The starting design was an 84-residue minibinder against a bacterial DNA-deoxyinosine glycosylase, and it sat with its first two helices across a patch of target loops and an adjoining helix.

Target sequence: MVKSFQPIITDYSKILILGSMPGEVSLAKHEYYGNPRNKFWRIFYSLMNMEYQVEYEKRYANLLECGWALWDVILSCERQGSLDINIKNAISNDFKELYRRFPGLKIIAFNGTKAYDIYRRQVGLDLKDDLVYHVLPSTSPANTMTFEMKLEKWRVLTQYRFSE

Starting binder sequence: MNREAAWRKLLALLNNSAHTSPEERGGKIDFLMRKAREEFSKYLSQEELDRILSELEEIKRLDDEGAKRRLRELAREVLAVLRQ

Predicted complex (target, then binder):
Amino acid sequence: MVKSFQPIITDYSKILILGSMPGEVSLAKHEYYGNPRNKFWRIFYSLMNMEYQVEYEKRYANLLECGWALWDVILSCERQGSLDINIKNAISNDFKELYRRFPGLKIIAFNGTKAYDIYRRQVGLDLKDDLVYHVLPSTSPANTMTFEMKLEKWRVLTQYRFSE
Amino acid sequence: MNREAAWRKLLALLNNSAHTSPEERGGKIDFLMRKAREEFSKYLSQEELDRILSELEEIKRLDDEGAKRRLRELAREVLAVLRQ
Repeated sequence: MVKSFQPIITDYSKILILGSMPGEVSLAKHEYYGNPRNKFWRIFYSLMNMEYQVEYEKRYANLLECGWALWDVILSCERQGSLDINIKNAISNDFKELYRRFPGLKIIAFNGTKAYDIYRRQVGLDLKDDLVYHVLPSTSPANTMTFEMKLEKWRVLTQYRFSE
Repeated sequence: MNREAAWRKLLALLNNSAHTSPEERGGKIDFLMRKAREEFSKYLSQEELDRILSELEEIKRLDDEGAKRRLRELAREVLAVLRQ
């Protein structure tokens, strides 16, 4: 049994990034996207045209300032290793409660198709009528799409920038 | 960074800390206090900085519900400054 993290979020967050479940390196560090081979943080800094920060806490501070939030779809599951294909018996986080607490969320961006598939099946896409959904290529090292291709797909989120 | 950006970042960190579990909140408050001393201090008056640090020290001693309430109150004060 593995358990995912608490959300990184504020009342002012507009874009919620959802992975499926943190990988082993991320769980060990207790950091979202903590594996240095995961492209998420580099994509974020490239999209926002900001200087990359080595310290994790500075990274999520920058992310929060930009109106983004982080969570994962799965609360708990059974998994051997870090791969999404190995996820079994997933129990989703309570998104009805999340949306009640943070009604300002407008955009849900799935980091990978597994996150989207679980959310669609277990949570549903009708929980909050004003949400816009994006399914984006996973930033995990298991996804072999080039950095530039991932960045271009993720660029759709820049139409929602709130910090300028 | 400028003063407005510093206040927006302070707001975000205060608000996030209020929505964080008791187990993680202490570390987030410690990070916020360090960032206030090292970075925000360049853009806040000494009175503003001293107040924020004093409030954060008091908040660390409160139970979960007290800490959440006080962090939300402090965040609302910061938001009011930003909206002037």

All structures and binding effects described here were computed rather than measured, and may be mistaken.

On binder helix 1, N15, N16 and H19 hydrogen-bonded to the target loop running from I9 to Y12, and L11 rested on its Y12. Binder K9, A12 and L13 met the target helix at E65, L64 and A61, respectively. On binder helix 2, F31 lay against target E57 and K58, and R34 formed a salt bridge with target E55. Binder S21 and E24 reached target Q6, with E24 also contacting target H30.

The first mutant carried N16->H in helix 1, where the asparagine hydrogen-bonded to the backbone of target I9 and touched target L64. Computationally, it bound far more favorably than the starting design and became the current lead. The histidine kept both interactions and added contact with target I8. Elsewhere, binder F31 gained target A61, while binder S21 and E24 let go of target Q6. The imidazole ring probably filled this partly hydrophobic site better while still satisfying the backbone.

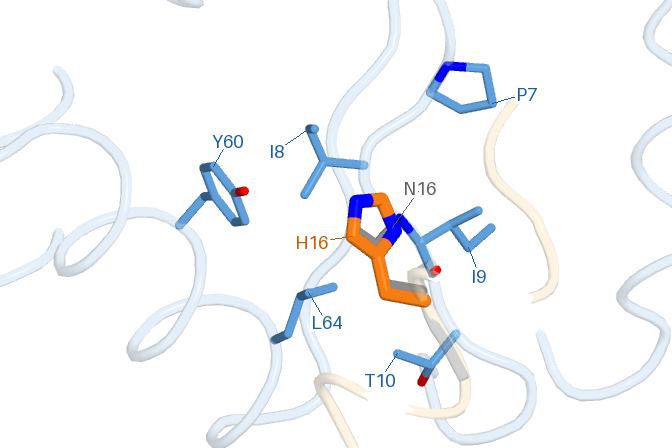
N16->H is shown with the old side chain in gray, the new one in orange, and target P7, I8, I9, T10, Y60 and L64 in blue. Here and below, any dashes link polar atoms that lie close in one sampled model; the text counts only contacts that most of the models share.

E24->S, in helix 2, replaced a glutamate that hydrogen-bonded to target H30. The mutant showed greatly reduced predicted binding relative to the current lead and was set aside. Serine made no lasting contact with the target, and binder F31 lost its contact with target A61. The shorter side chain presumably could not reach H30, which may have loosened the seating of helix 2.

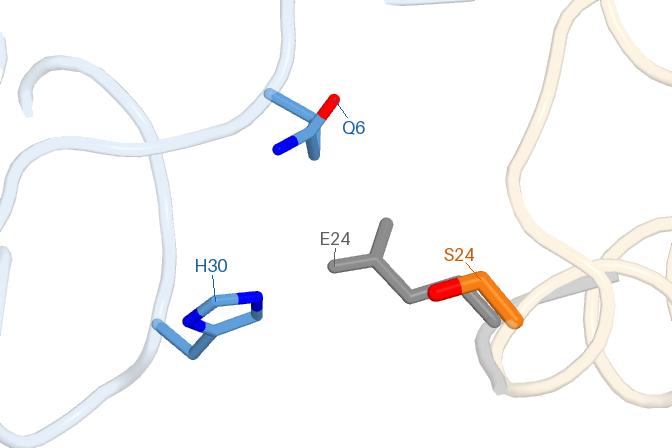
E24->S is shown with target Q6 and H30.

L49->V changed a helix 3 leucine that had no regular contact with the target. Placed in the current lead, it left modelled binding about where it was, and leucine was retained. Valine did not engage the target either, so the position probably lay too far from the interface for a modest change in size to matter.

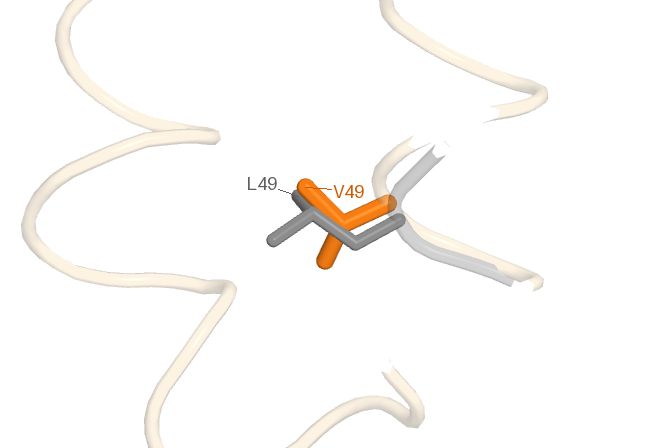
L49->V is shown with no target residue near enough to draw.

K35->E reversed the charge of a helix 2 lysine that had no stable partner on the target. In the computed comparison, this mutant bound more favorably than the current lead and replaced it, carrying N16->H + K35->E forward. The glutamate formed a salt bridge with target K58. Binder K9 and A12 also settled against target A61 and L64, respectively, although binder F31 left A61 and binder R34 came near the like charge of K58. Giving that target lysine an acidic partner was the likeliest source of the gain.

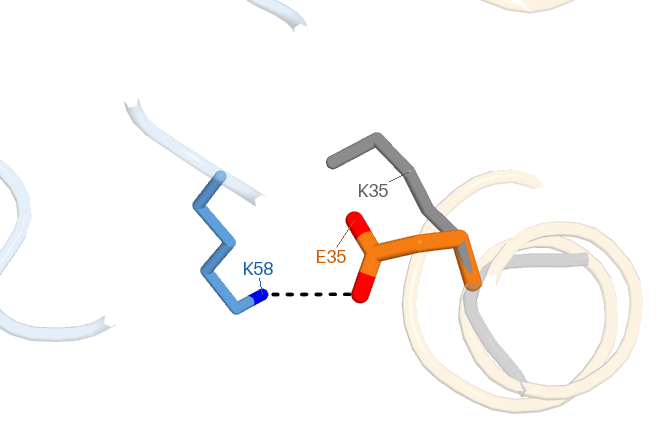
K35->E is shown with target K58.

H19->V, in helix 1, removed a histidine that hydrogen-bonded to target D11 and R101 and lay against D11 and F102. Predicted binding was essentially unchanged, and the current lead kept its histidine. Valine nestled against target I9 and F102, with a backbone hydrogen bond linking it to R101. Nonpolar contact apparently made up for the lost side-chain hydrogen bonds.

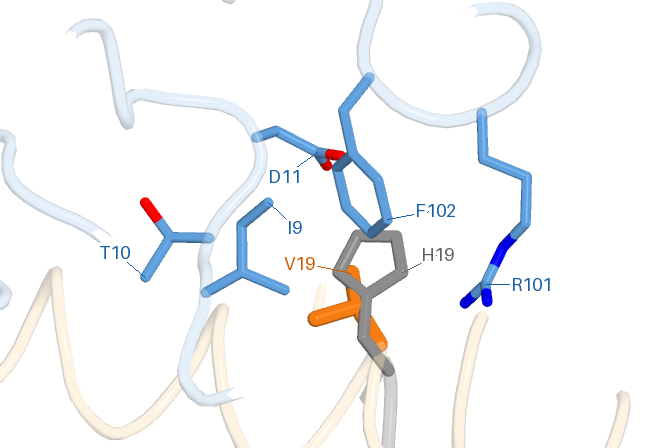
H19->V is shown with target I9, T10, D11, R101 and F102.

K28->R exchanged a helix 2 lysine, hydrogen-bonded to target Y60 in the current lead, for another basic residue. The substitution did not appreciably move computed binding and was not adopted. Arginine lay against Y60 in place of the hydrogen bond, and a salt bridge appeared between binder R83 and target E164. Either long, positive side chain seemed to suit the tyrosine.

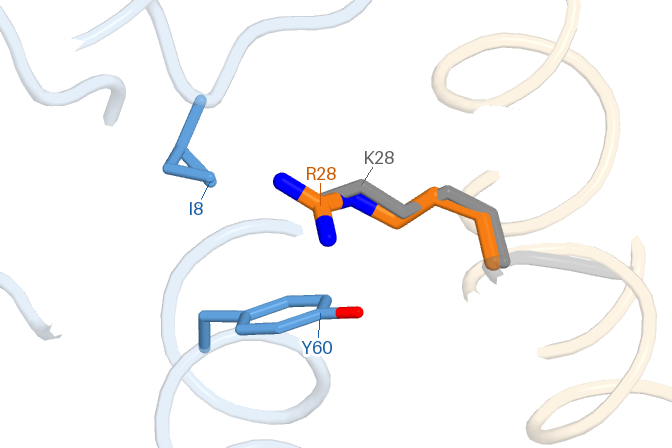
K28->R is shown with target I8 and Y60.

K9->R altered the helix 1 lysine that touched target A61 and E65 and formed a salt bridge with the latter. Computationally, this binder performed comparably to the current lead, which stayed in place. Arginine preserved the contact and salt bridge with E65, but no longer touched A61 and brought its charge near target K58. The conserved charge pair may explain why little changed.

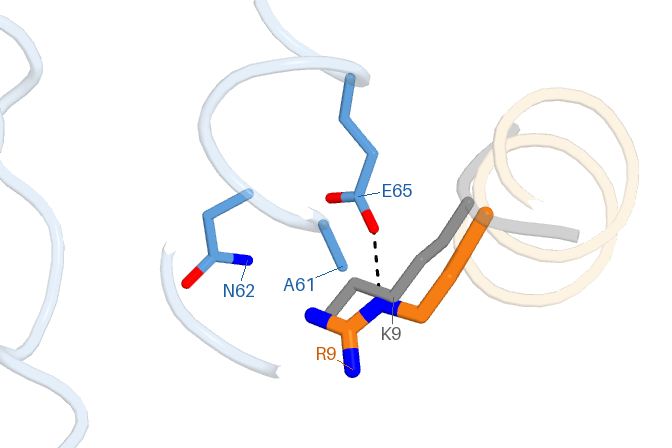
K9->R is shown with target A61, N62 and E65.

K28->E put an acid in place of the lysine that hydrogen-bonded to target Y60. The mutant showed much weaker predicted binding than the current lead and was dropped. It could not be placed reliably on the target, so its contacts were unknown. Since arginine had been tolerated, the likely problem was the reversed charge, or a shorter side chain unable to donate a hydrogen bond.

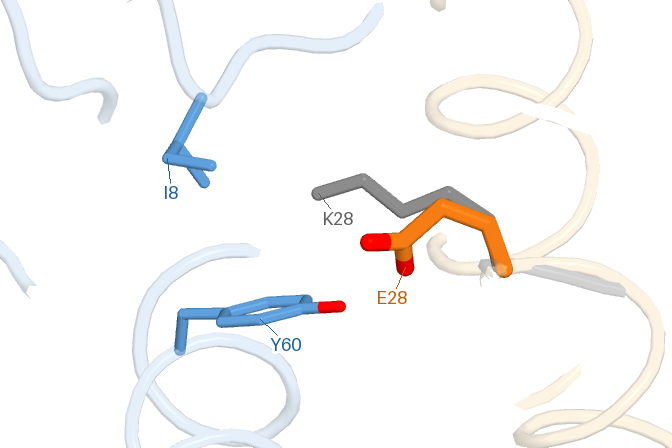
K28->E is overlaid on the current lead's pose, with target I8 and Y60.

L11->A shortened the helix 1 leucine that rested on target Y12. Introduced into the current lead, it left expected binding much as before and was not carried forward. Alanine only grazed the tyrosine, which suggested that the leucine's hydrophobic contact had contributed little.

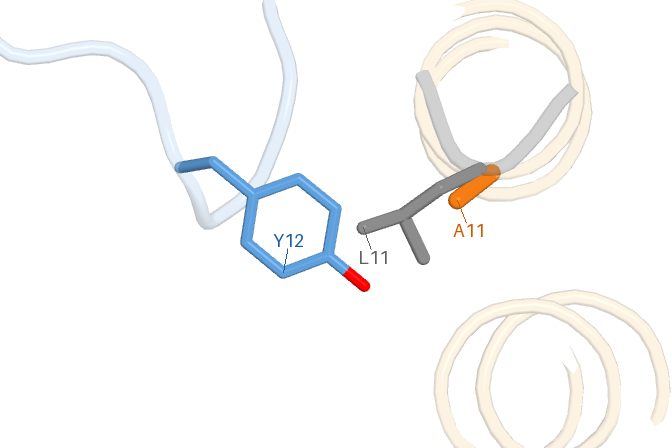
L11->A is shown with target Y12.

A12->N brought a larger, polar side chain to the helix 1 position where alanine sat against target L64. The mutant was modelled to bind about as well as the current lead, so alanine stayed. Asparagine brushed target T10, Y12, L64 and E65, while binder E24 regained target Q6 and binder K9 lost target A61. There appeared to be room for the amide, but no firm partner for it.

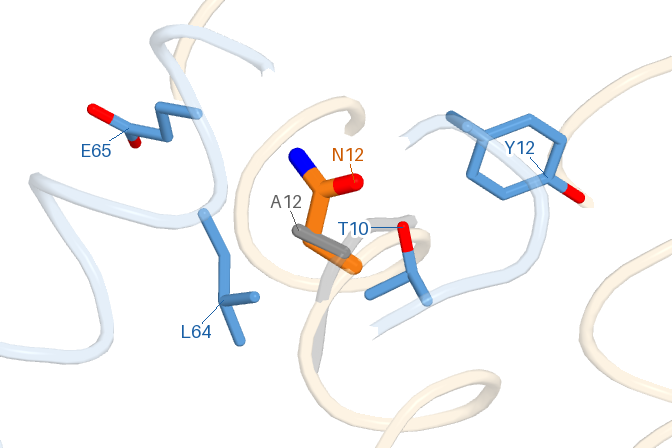
A12->N is shown with target T10, Y12, L64 and E65.

N15->I replaced a helix 1 asparagine that fitted against target T10, D11 and Y12 and hydrogen-bonded to both the backbone and side chain of D11. The mutant showed sharply reduced computed binding, and the current lead stood. No trustworthy bound arrangement emerged. Isoleucine's branched, nonpolar side chain could supply neither hydrogen bond, so the substitution probably removed a polar anchor on the target loop.

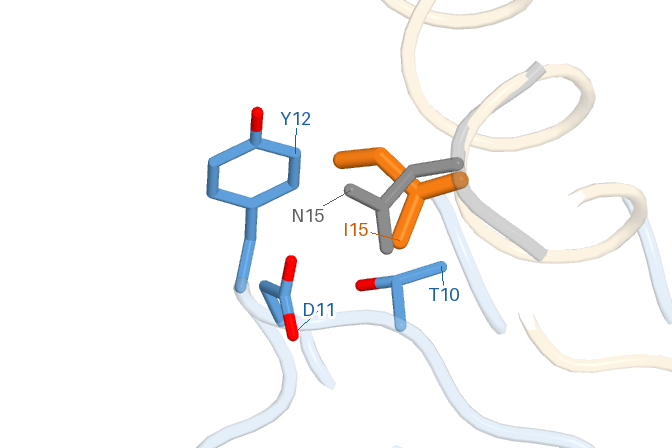
N15->I is overlaid on the current lead's pose, with target T10, D11 and Y12.

A12->S added a hydroxyl to the alanine beside target L64. In the current lead it made no real difference to predicted binding and was not kept. Serine made only glancing contact with target T10, A61, L64 and E65, and binder K9 again lost A61. Together with the asparagine result, this implied that the position accepted modest polar side chains without profiting from them.

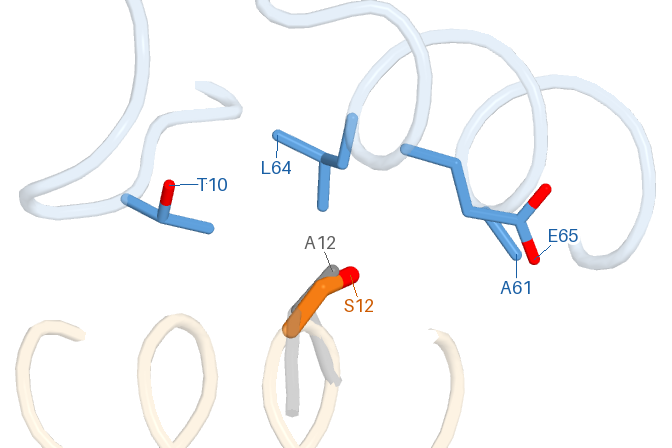
A12->S is shown with target T10, A61, L64 and E65.

S21->L lay in the loop between the first two binder helices, where serine had no persistent target contact in the current lead. Computationally, the two designs bound similarly, and serine remained. Leucine reached target Q6, but leaning a hydrophobic group on a polar residue at the rim of the site probably buried too little to help.

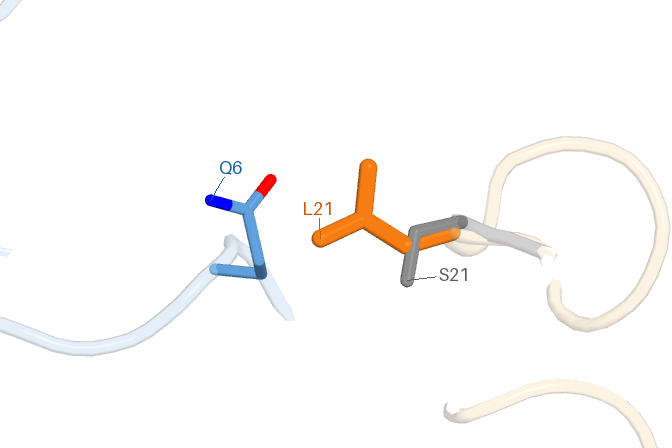
S21->L is shown with target Q6.

F31->Q swapped the helix 2 phenylalanine lying across target E57 and K58 for a flexible amide. This mutant showed a large loss of predicted binding against the current lead and was discarded. Its position on the target was too uncertain to assign contacts. The ring had plausibly covered the aliphatic stems of the two charged residues, providing a broad nonpolar surface that glutamine could not match.

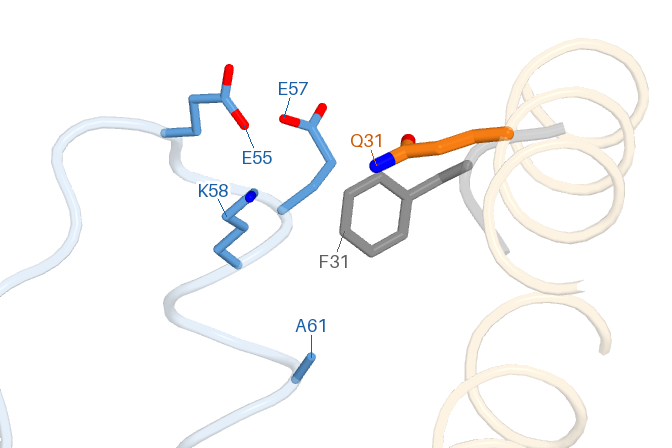
F31->Q is overlaid on the current lead's pose, with target E55, E57, K58 and A61.

K9->Q neutralized the lysine that touched target A61 and paired with target E65. Placed in the current lead, it left modelled binding roughly level and was not adopted. Glutamine hydrogen-bonded to E65. Binder E39 gained a salt bridge with target K58 and binder E24 touched target Q6, whereas binder E35 approached the like charge of target E55 and binder H19 lost its hydrogen bond to target R101. A neutral donor seemed sufficient at position 9, though these other shifts may have masked a cost.

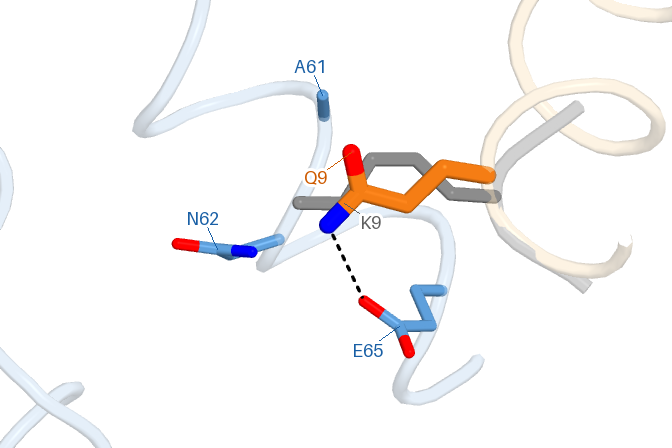
K9->Q is shown with target A61, N62 and E65.

The best design overall was N16->H + K35->E, which had a confidently modelled interface and was predicted to bind far better than the starting design.

Final binder sequence: MNREAAWRKLLALLNHSAHTSPEERGGKIDFLMREAREEFSKYLSQEELDRILSELEEIKRLDDEGAKRRLRELAREVLAVLRQ

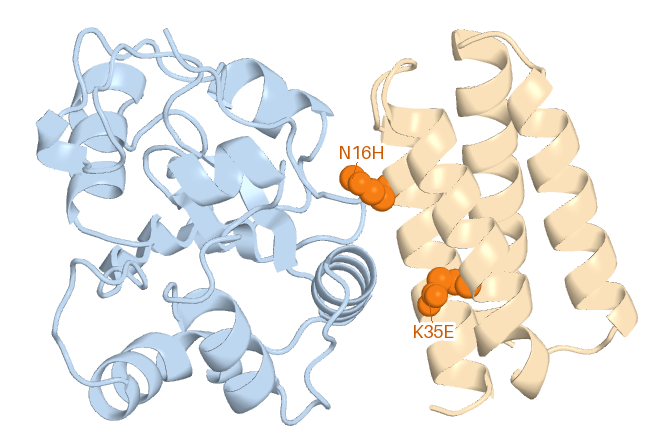
The whole final complex is shown with the target in pale blue, the binder in pale orange, and the N16->H + K35->E side chains as orange spheres.

The predictions favored a binder that held the target's I8 to Y12 loop with helix 1 and the surface around target K58 and Y60 with helix 2. On helix 1, that meant asparagine at 15 to hydrogen-bond with target D11, and histidine at 16 to bond to the target I9 backbone while contacting I8 and L64. On helix 2, it meant lysine or arginine at 28 beside target Y60, phenylalanine at 31 over target E57 and K58, and glutamate at 35 to pair with K58. Glutamate was also preferred to serine at 24, although its bond to target H30 was not a steady feature of the final complex.

Binder positions 9, 11, 12, 19, 21 and 49 tolerated the substitutions tried, without predicted benefit. The changes to avoid, according to the models, were shortening 24 to serine, placing an acid at 28, trading the amide at 15 for a branched hydrophobe, and replacing the ring at 31 with a polar side chain such as glutamine.